# Walking a nanobody across an HNH domain-containing protein

The surface this nanobody covers is built from two helices, a short strand and neighbouring loops, and it mixes hydrophobic side chains with charged ones. It belongs to our target, an HNH domain-containing protein from Acidobacteriota, of which the sequence here may be just one domain.

Target sequence: MPYKDAETQKAYLRAYDREYYKKNRERLLEKQKEKNKRYLEKVGAWLNELKKGLSCSRCSESHPATLQFHHRDPNEKEFSVSMFRRGKYSKERILAEIAKCEVICANCHAKEHWGYLYE

Starting nanobody: QVQLQESGGGLVQPGGSLRLSCIASGRTSSIVFMGWFRQVPGKERTFVSGIIEKDGSTYYVNSVKGRFTISRDRAKNTVYLQMNSLKPEDTAVYYCAALTSSSGSAYWGQGTQVTVSS

Modelled complex:
Amino acid sequence: MPYKDAETQKAYLRAYDREYYKKNRERLLEKQKEKNKRYLEKVGAWLNELKKGLSCSRCSESHPATLQFHHRDPNEKEFSVSMFRRGKYSKERILAEIAKCEVICANCHAKEHWGYLYE
Amino acid sequence: QVQLQESGGGLVQPGGSLRLSCIASGRTSSIVFMGWFRQVPGKERTFVSGIIEKDGSTYYVNSVKGRFTISRDRAKNTVYLQMNSLKPEDTAVYYCAALTSSSGSAYWGQGTQVTVSS
Repeated sequence: MPYKDAETQKAYLRAYDREYYKKNRERLLEKQKEKNKRYLEKVGAWLNELKKGLSCSRCSESHPATLQFHHRDPNEKEFSVSMFRRGKYSKERILAEIAKCEVICANCHAKEHWGYLYE
Repeated sequence: QVQLQESGGGLVQPGGSLRLSCIASGRTSSIVFMGWFRQVPGKERTFVSGIIEKDGSTYYVNSVKGRFTISRDRAKNTVYLQMNSLKPEDTAVYYCAALTSSSGSAYWGQGTQVTVSS
């Protein structure tokens, strides 16, 4: 019976096609996810090396772990400094944003924040 | 404390070339990055190109890759921007910027005008 065989085969092929495209899509998404992870790792390492040449603008502290970027004028901010490591921005865009920032250590930032809140 | 002086701007035809120079003076040993930004009237300054002093690595905005080349002469504390295949959209005031190890902010030059007229 041609239409019985044809309809059964057609249903099977449709189910097969759906599973094939689903698995291919999942594979491509996982591949992109790994590519993004490697890029963010590369940018993070690059930013760490850049920070080794910097020091606090307010004191002599220079250890990269303590140094923070803070926008001088919030109105010039294009994206937050928290996104330097997470946002998949180009190194060029990060450098442009750093140019809008002051470099200060965590201690000096905490003292400034205290003065803002309680003085 | 760093002072920056740009030069080399001017008027050129589309497809022409210019070479910008930025001479740094003062406490130049503290410079960790030098670069070029540009500004069209009524808009904010935007990044063009930069170089990191420690390893000499160079960076370019996509619209200038392949046309502009940044380089440096450490002996003269000078950074150059060779601008080839200029287009009308490259028309702007070009500013040199420097980030120093102890700076509270980037240092800026006064700017040099580049005009590309058809």

Every structure and binding outcome below comes from prediction, and none has been measured. Residues are numbered sequentially along each chain, with no antibody numbering scheme.

At the outset, the binder's CDR1 lies against target G53, L54 and L95, and CDR2 meets W46, E49 and the helix around E92. CDR3 runs past target L54, S55 and R72, while framework F37 and F47 cover A96 and its neighbours. Each trial mutates the current lead, initially the starting nanobody, and is judged against it. All mutations are in the binder.

## Trial 1: F33Y, I52V, S101F

Binder F33 rests on target L95, I52 rests on W46, and S101 hydrogen-bonds to S55. Predicted binding goes down sharply, and the variant cannot be placed reliably on the target. A phenyl ring at 101 may crowd the backbone pairing there, but three simultaneous mutations leave the cause open.

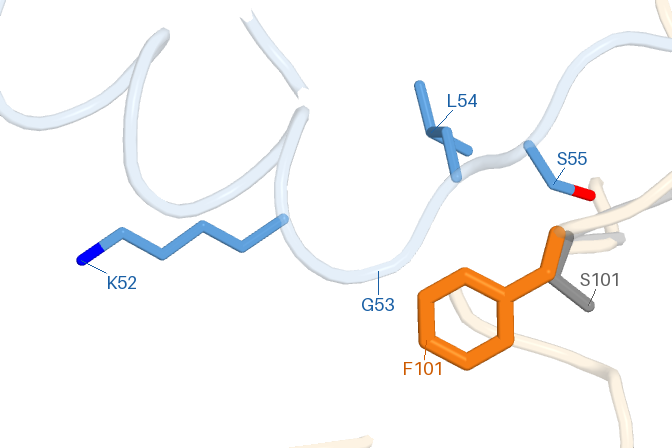
S101F overlaid on the lead's pose near target G53, L54 and S55, with the old side chain gray, the new one orange and target residues blue. Throughout, dashed lines are the polar contacts of just the one model drawn; some don't hold up in repeat predictions, and the text doesn't count them.

## Trial 2: I52D, S102G

Binder I52 contacts target W46, while S102 grazes S55, C56 and S57. Following these mutations, the modelled complex is far less stable, with no trustworthy arrangement. Aspartate is costly to bury and probably makes a poor partner for tryptophan's ring.

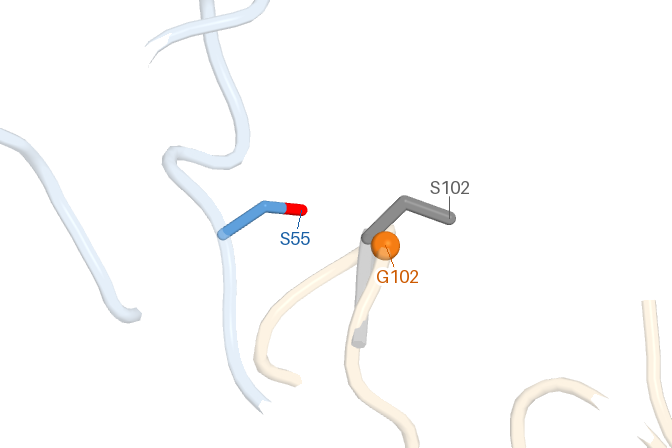
S102G beside target S55.

## Trial 3: V32N, G104R

Binder V32 sits against target G53 and L54, and G104 skims S57, R72, C101 and E102. Compared with the current lead, this pair produces much looser predicted binding. No dependable pose emerges. Asparagine makes a hydrophobic contact polar, and arginine may need room that glycine did not.

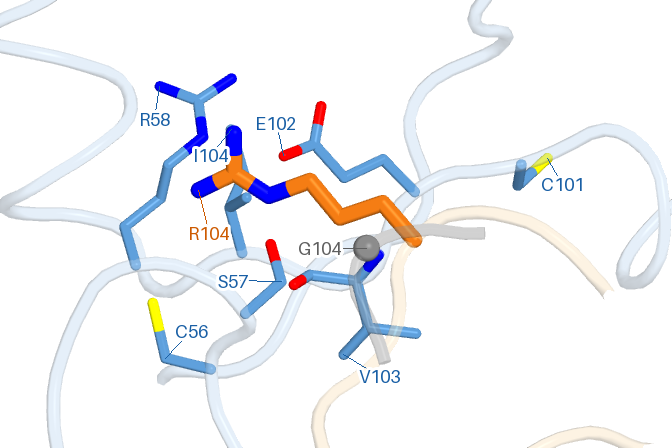
G104R overlaid on the lead's pose near target S57, R58, C101 and E102.

## Trial 4: F33M, S102Q, S105D

Binder F33 leans on target L95, S102 brushes the S55 loop, and S105 meets R72. Upon mutation, the complex is predicted to form less readily. M33 scarcely reaches L95, Q102 and D105 hold no lasting contact, and binder I52 loses W46. The drop likely reflects thinner hydrophobic packing. Notice that an aspartate placed where serine met an arginine does not automatically form a salt bridge.

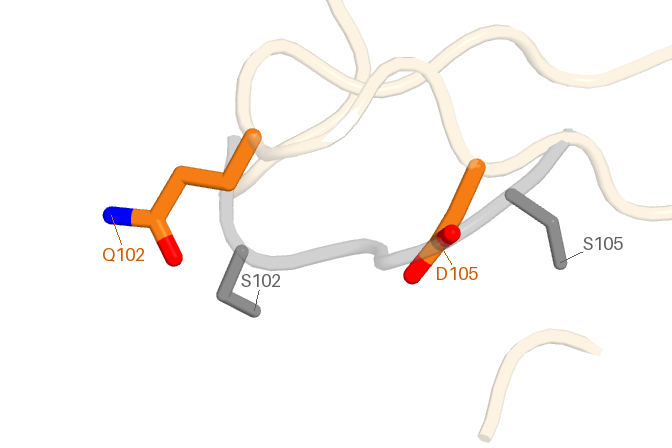
S105D and S102Q, with the old binder overlaid on the new pose and no target residue near enough to draw.

## Trial 5: I52L, Y59L

Both binder residues touch target W46, and Y59 also hydrogen-bonds to it while lying against K91, E92 and L95. Computed binding falls steeply, leaving the pose uncertain. Y59L is the likelier cause, since it removes a hydroxyl and a ring that spans two helices, whereas I52L only reshapes a hydrophobic side chain.

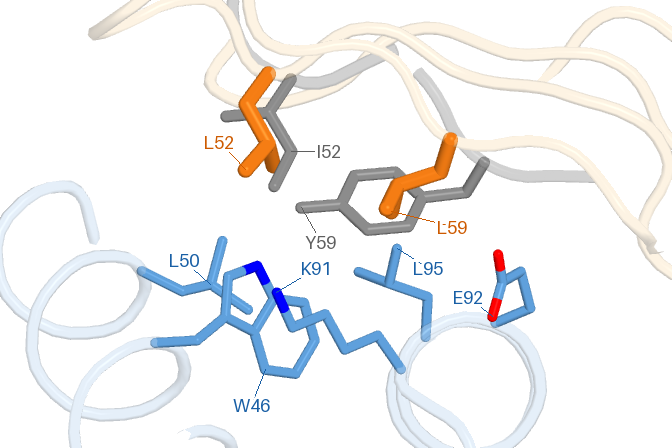
Y59L and I52L among target W46, L50, K91, E92 and L95.

## Trial 6: Y59L, L99F

Binder Y59 links target W46 to the E92 helix, and L99 rests against L54. Following the pair, the predicted complex is much less stable and has no clear geometry. Y59L recurs with a different companion, which strengthens the suspicion that the tyrosine matters.

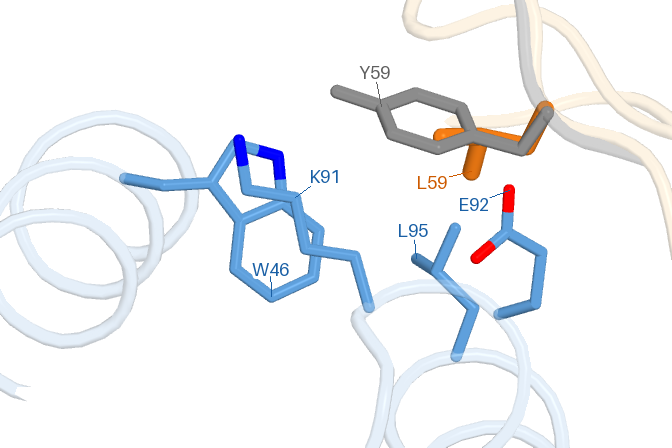
Y59L overlaid on the lead's pose beside target W46, K91, E92 and L95.

## Trial 7: I52L, Y59K, S105W

Binder I52 and Y59 share target W46, while S105 touches R72. Relative to the current lead, these mutations give far looser modelled binding, without a credible placement. Lysine could in principle pair with target E92, but it probably cannot replace tyrosine's flat packing surface.

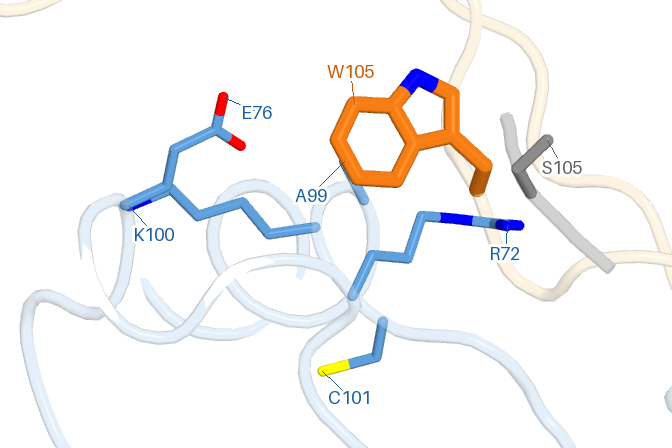
S105W near target R72, E76, A99 and C101.

## Trial 8: F33Y, G104V

Binder F33 contacts target L95, and G104 passes lightly over the region around E102. With both mutations, the complex is expected to form far less readily, and its structure is unresolved. Branched valine restricts the backbone and adds bulk, so it may disturb CDR3 more than an extra hydroxyl disturbs CDR1.

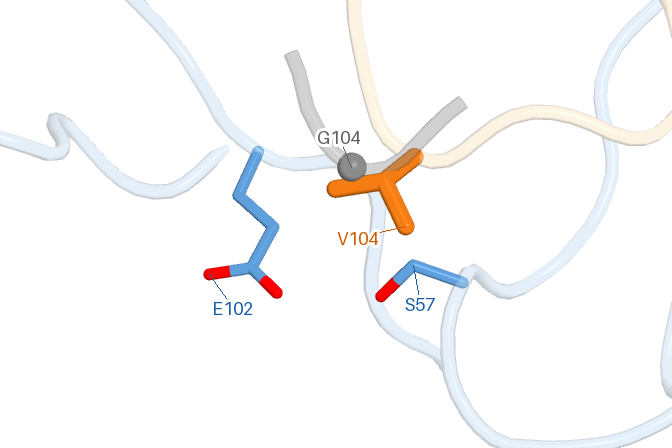
G104V near target S57 and E102.

## Trial 9: F33M, K54H, S101Y

Binder F33 meets target L95, K54 forms a salt bridge with E49, and S101 bonds to S55. Predicted binding drops a long way, and no convincing pose remains. Each mutation could contribute: methionine lacks the ring, histidine is mostly uncharged, and tyrosine is large for a spot where backbones meet.

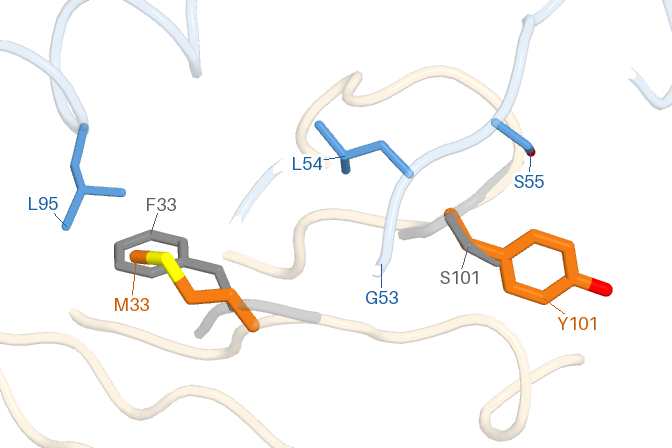
S101Y and F33M with target G53, L54, S55 and L95.

## Trial 10: L99R, G104Y

Binder L99 lies on target L54, and G104 lightly touches C101 and its surroundings. After these mutations, the computed complex is far less stable and cannot be positioned with any certainty. A charge beside a leucine and a ring in place of glycine are both plausible causes.

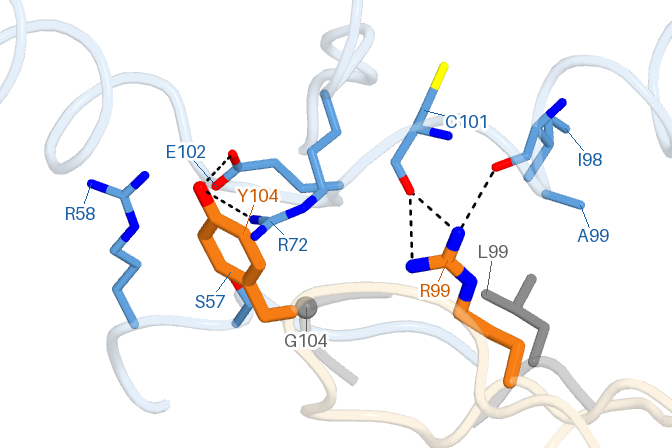
G104Y and L99R near target S57, R72, I98, A99 and E102.

## Trial 11: S102L, S105W

Binder S102 grazes the target's S55 loop, and S105 contacts R72. Against the current lead, the pair produces roughly equivalent predicted binding, so it is not kept. The L102 backbone hydrogen-bonds to target S55, while W105 hydrogen-bonds to S57 and lies against S57, R72 and E102. Binder V32, however, loses target L54, which may offset those gains. More contacts need not mean a better design.

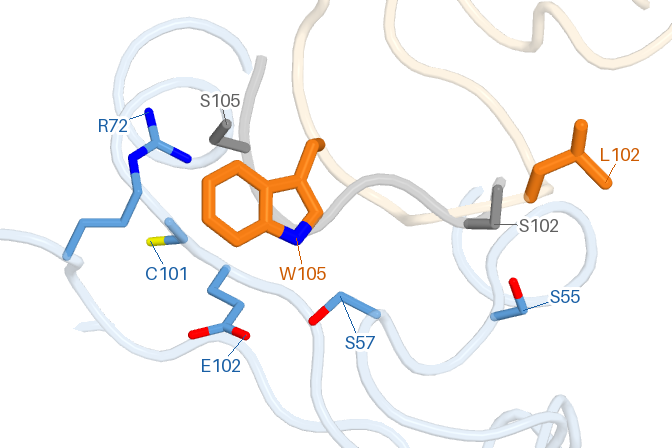
S105W and S102L beside target S55, S57, R72 and E102.

## Trial 12: Y59R, S101R, S105L

Binder Y59 reaches target W46 and the E92 helix, S101 pairs with S55, and S105 touches R72. Upon mutation, the modelled complex forms much less readily, with no settled orientation. Losing the tyrosine and enlarging position 101 both echo earlier setbacks, and either might be enough.

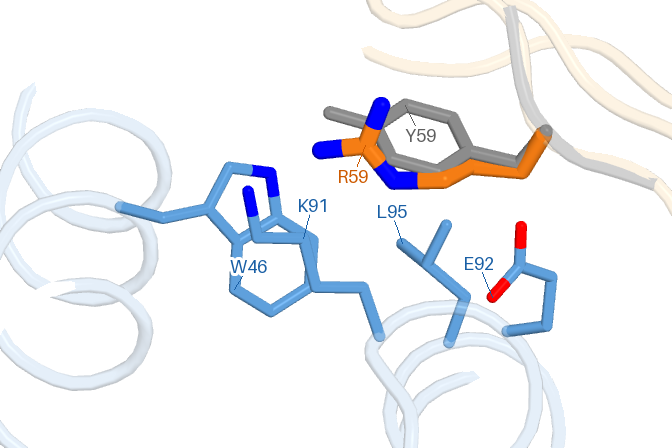
Y59R overlaid on the lead's pose beside target W46, K91, E92 and L95.

## Trial 13: T100I, S105R

Binder T100 only brushes target L54, and S105 sits against R72. Predicted binding goes up, and this variant becomes the current lead. I100 makes no persistent contact, while R105 lies against target E102, though also near the like-charged R72. Binder W108 gains target A99, and S101 gives up one hydrogen bond to S55. A small resettling of CDR3 may explain the gain, but neither mutation can be credited alone.

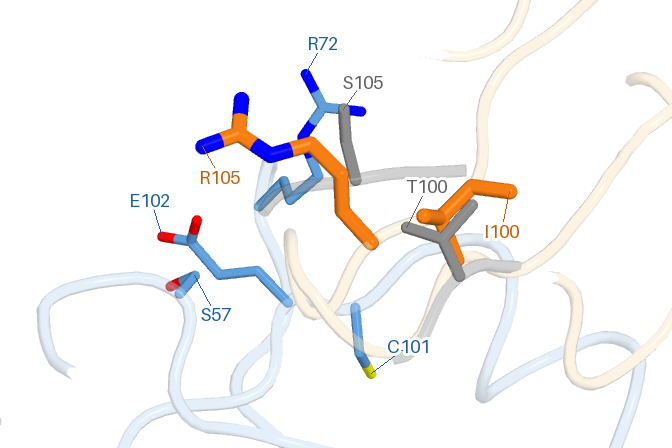
S105R and T100I with target S57, R72, C101 and E102.

## Trial 14: I52M, G104M

Binder I52 touches target W46, and in the current lead G104 makes a backbone-to-backbone hydrogen bond with V103. Following these mutations, the predicted complex is far less stable, and its pose is unreliable. Such close backbone pairing may leave little space for a side chain at 104.

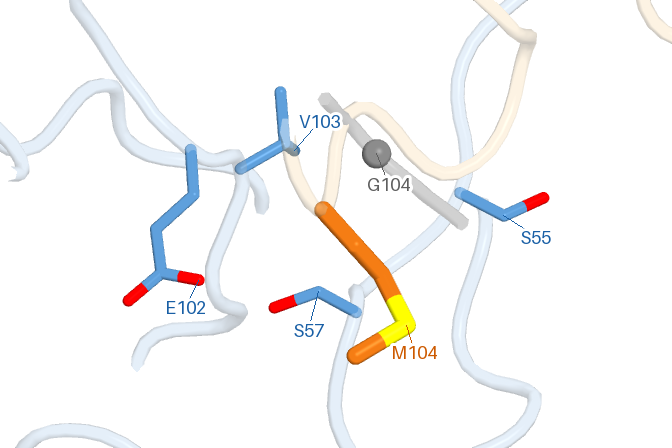
G104M overlaid on the lead's pose near target S55, S57, E102 and V103.

## Trial 15: K54S, S102N

Binder K54 pairs with target E49, while S102 skims S55 and C56. Compared with the current lead, the variant shows looser computed binding. Serine at 54 holds no contact, and N102 remains as marginal as its predecessor. Binder S101 regains its bond to target S55, and R105 moves away from R72. Since neither shift looks harmful, the lost salt bridge is the likeliest explanation.

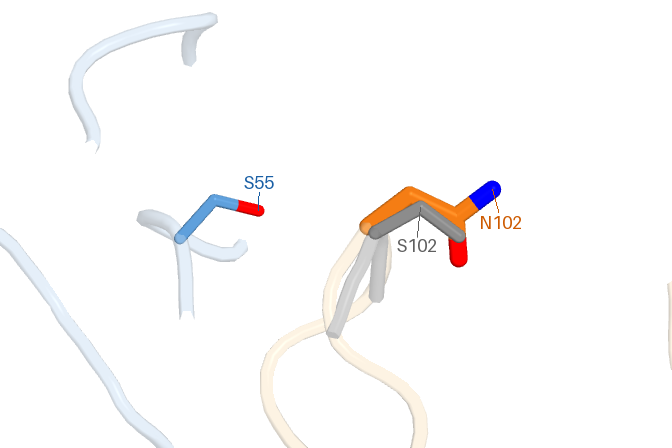
S102N beside target S55.

## Trial 16: F33Y, S57D

Binder F33 rests on target L95, and the binder's own S57 has no regular partner on the target. Upon these mutations, the complex is predicted to form more readily, and both pass into the current lead. Y33 keeps the L95 contact and adds a hydrogen bond to its backbone, while binder V32 gains target L50. D57 stays clear of the target. The new contacts may help, though D57 could act indirectly. F33Y also appeared in trials 1 and 8, so a poor combination does not condemn every member.

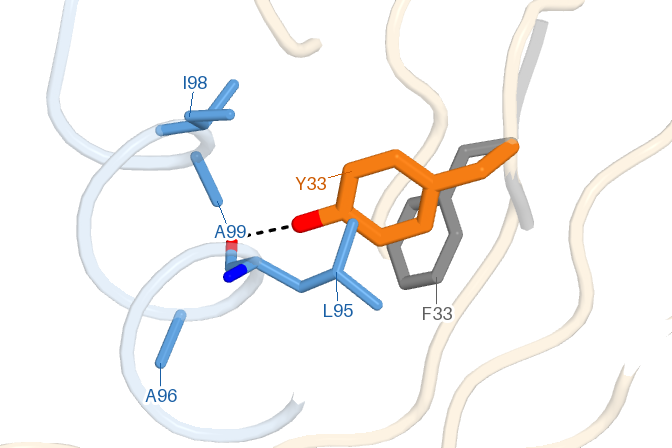
F33Y beside target L95, A96, I98 and A99.

## Trial 17: G104D, R105Y

Binder G104 bonds to the target's V103 backbone, and R105 lies against E102, close to R72. Modelled binding goes down heavily, with no believable pose. Aspartate may both disrupt the backbone pairing and repel target E102, just as the neighbouring positive charge disappears.

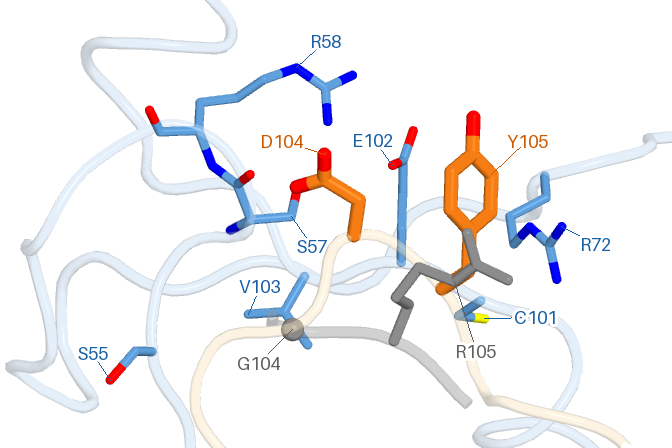
G104D and R105Y overlaid on the lead's pose near target S57, R72, E102 and V103.

## Trial 18: Y33F, I52L, S101G

Binder Y33 contacts and hydrogen-bonds to target L95, and I52 meets W46. Binder S101 touches target L54 and bonds to the backbones of G53 and S55. Following these mutations, the predicted complex is more stable, and the variant becomes the current lead. F33 still covers L95, L52 covers W46, and G101 preserves the backbone pairing with S55. Binder V32 loses target L50, and R105 loses E102. The contacts do not explain the gain, though glycine may let CDR3 settle more comfortably.

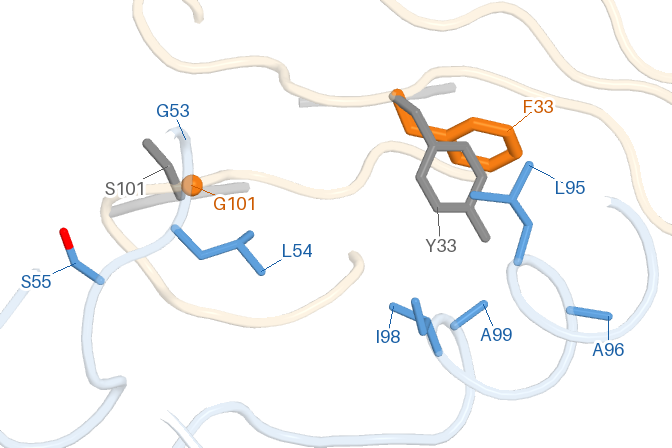
S101G and Y33F with target G53, L54, S55, L95 and A99.

## The final design

The lead from trial 18 is the best overall, with a confidently modelled interface and much stronger predicted binding than the start. It carries I52L, S57D, T100I, S101G and S105R, with position 33 back at phenylalanine.

Final nanobody: QVQLQESGGGLVQPGGSLRLSCIASGRTSSIVFMGWFRQVPGKERTFVSGILEKDGDTYYVNSVKGRFTISRDRAKNTVYLQMNSLKPEDTAVYYCAALIGSSGRAYWGQGTQVTVSS

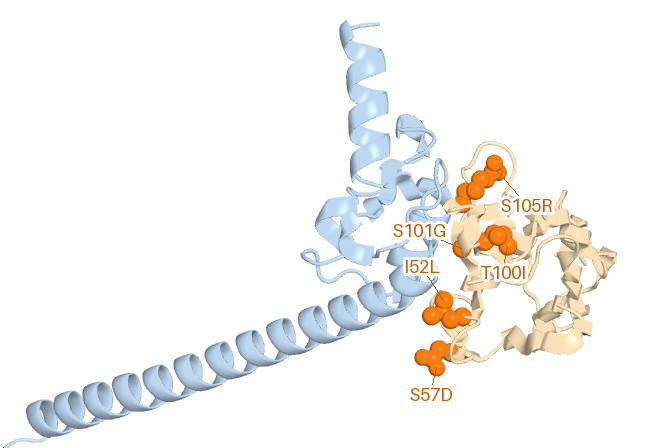
The whole final complex, with the target pale blue, the binder pale orange and side chains that differ from the start as orange spheres.

## What this target wants from a binder

The predictions favor hydrophobic cover for the target's helices. That means phenylalanine or tyrosine at binder 33 for target L95, isoleucine or leucine at 52 for W46, and tyrosine at 59 to span W46 and the E92 helix. Binder F37, F47 and W108, never mutated here, cover target E92, A96 and A99. Binder V32 and L99 supply nonpolar contact with target G53 and L54, and K54 supplies the positive charge for E49.

In CDR3, they favor small residues where backbones pair: glycine or serine at binder 101 opposite target S55, and glycine at 104 opposite V103. Position 105 is more permissive, accommodating serine, tryptophan or arginine in suitable company.

The changes to avoid are replacing binder Y59 or G104, adding bulk at 101, removing the charge at 54, and putting polar or charged groups at 32, 52 or 99. Because mutations always came in groups, these preferences are inferences, firmest where a pattern recurs across several trials.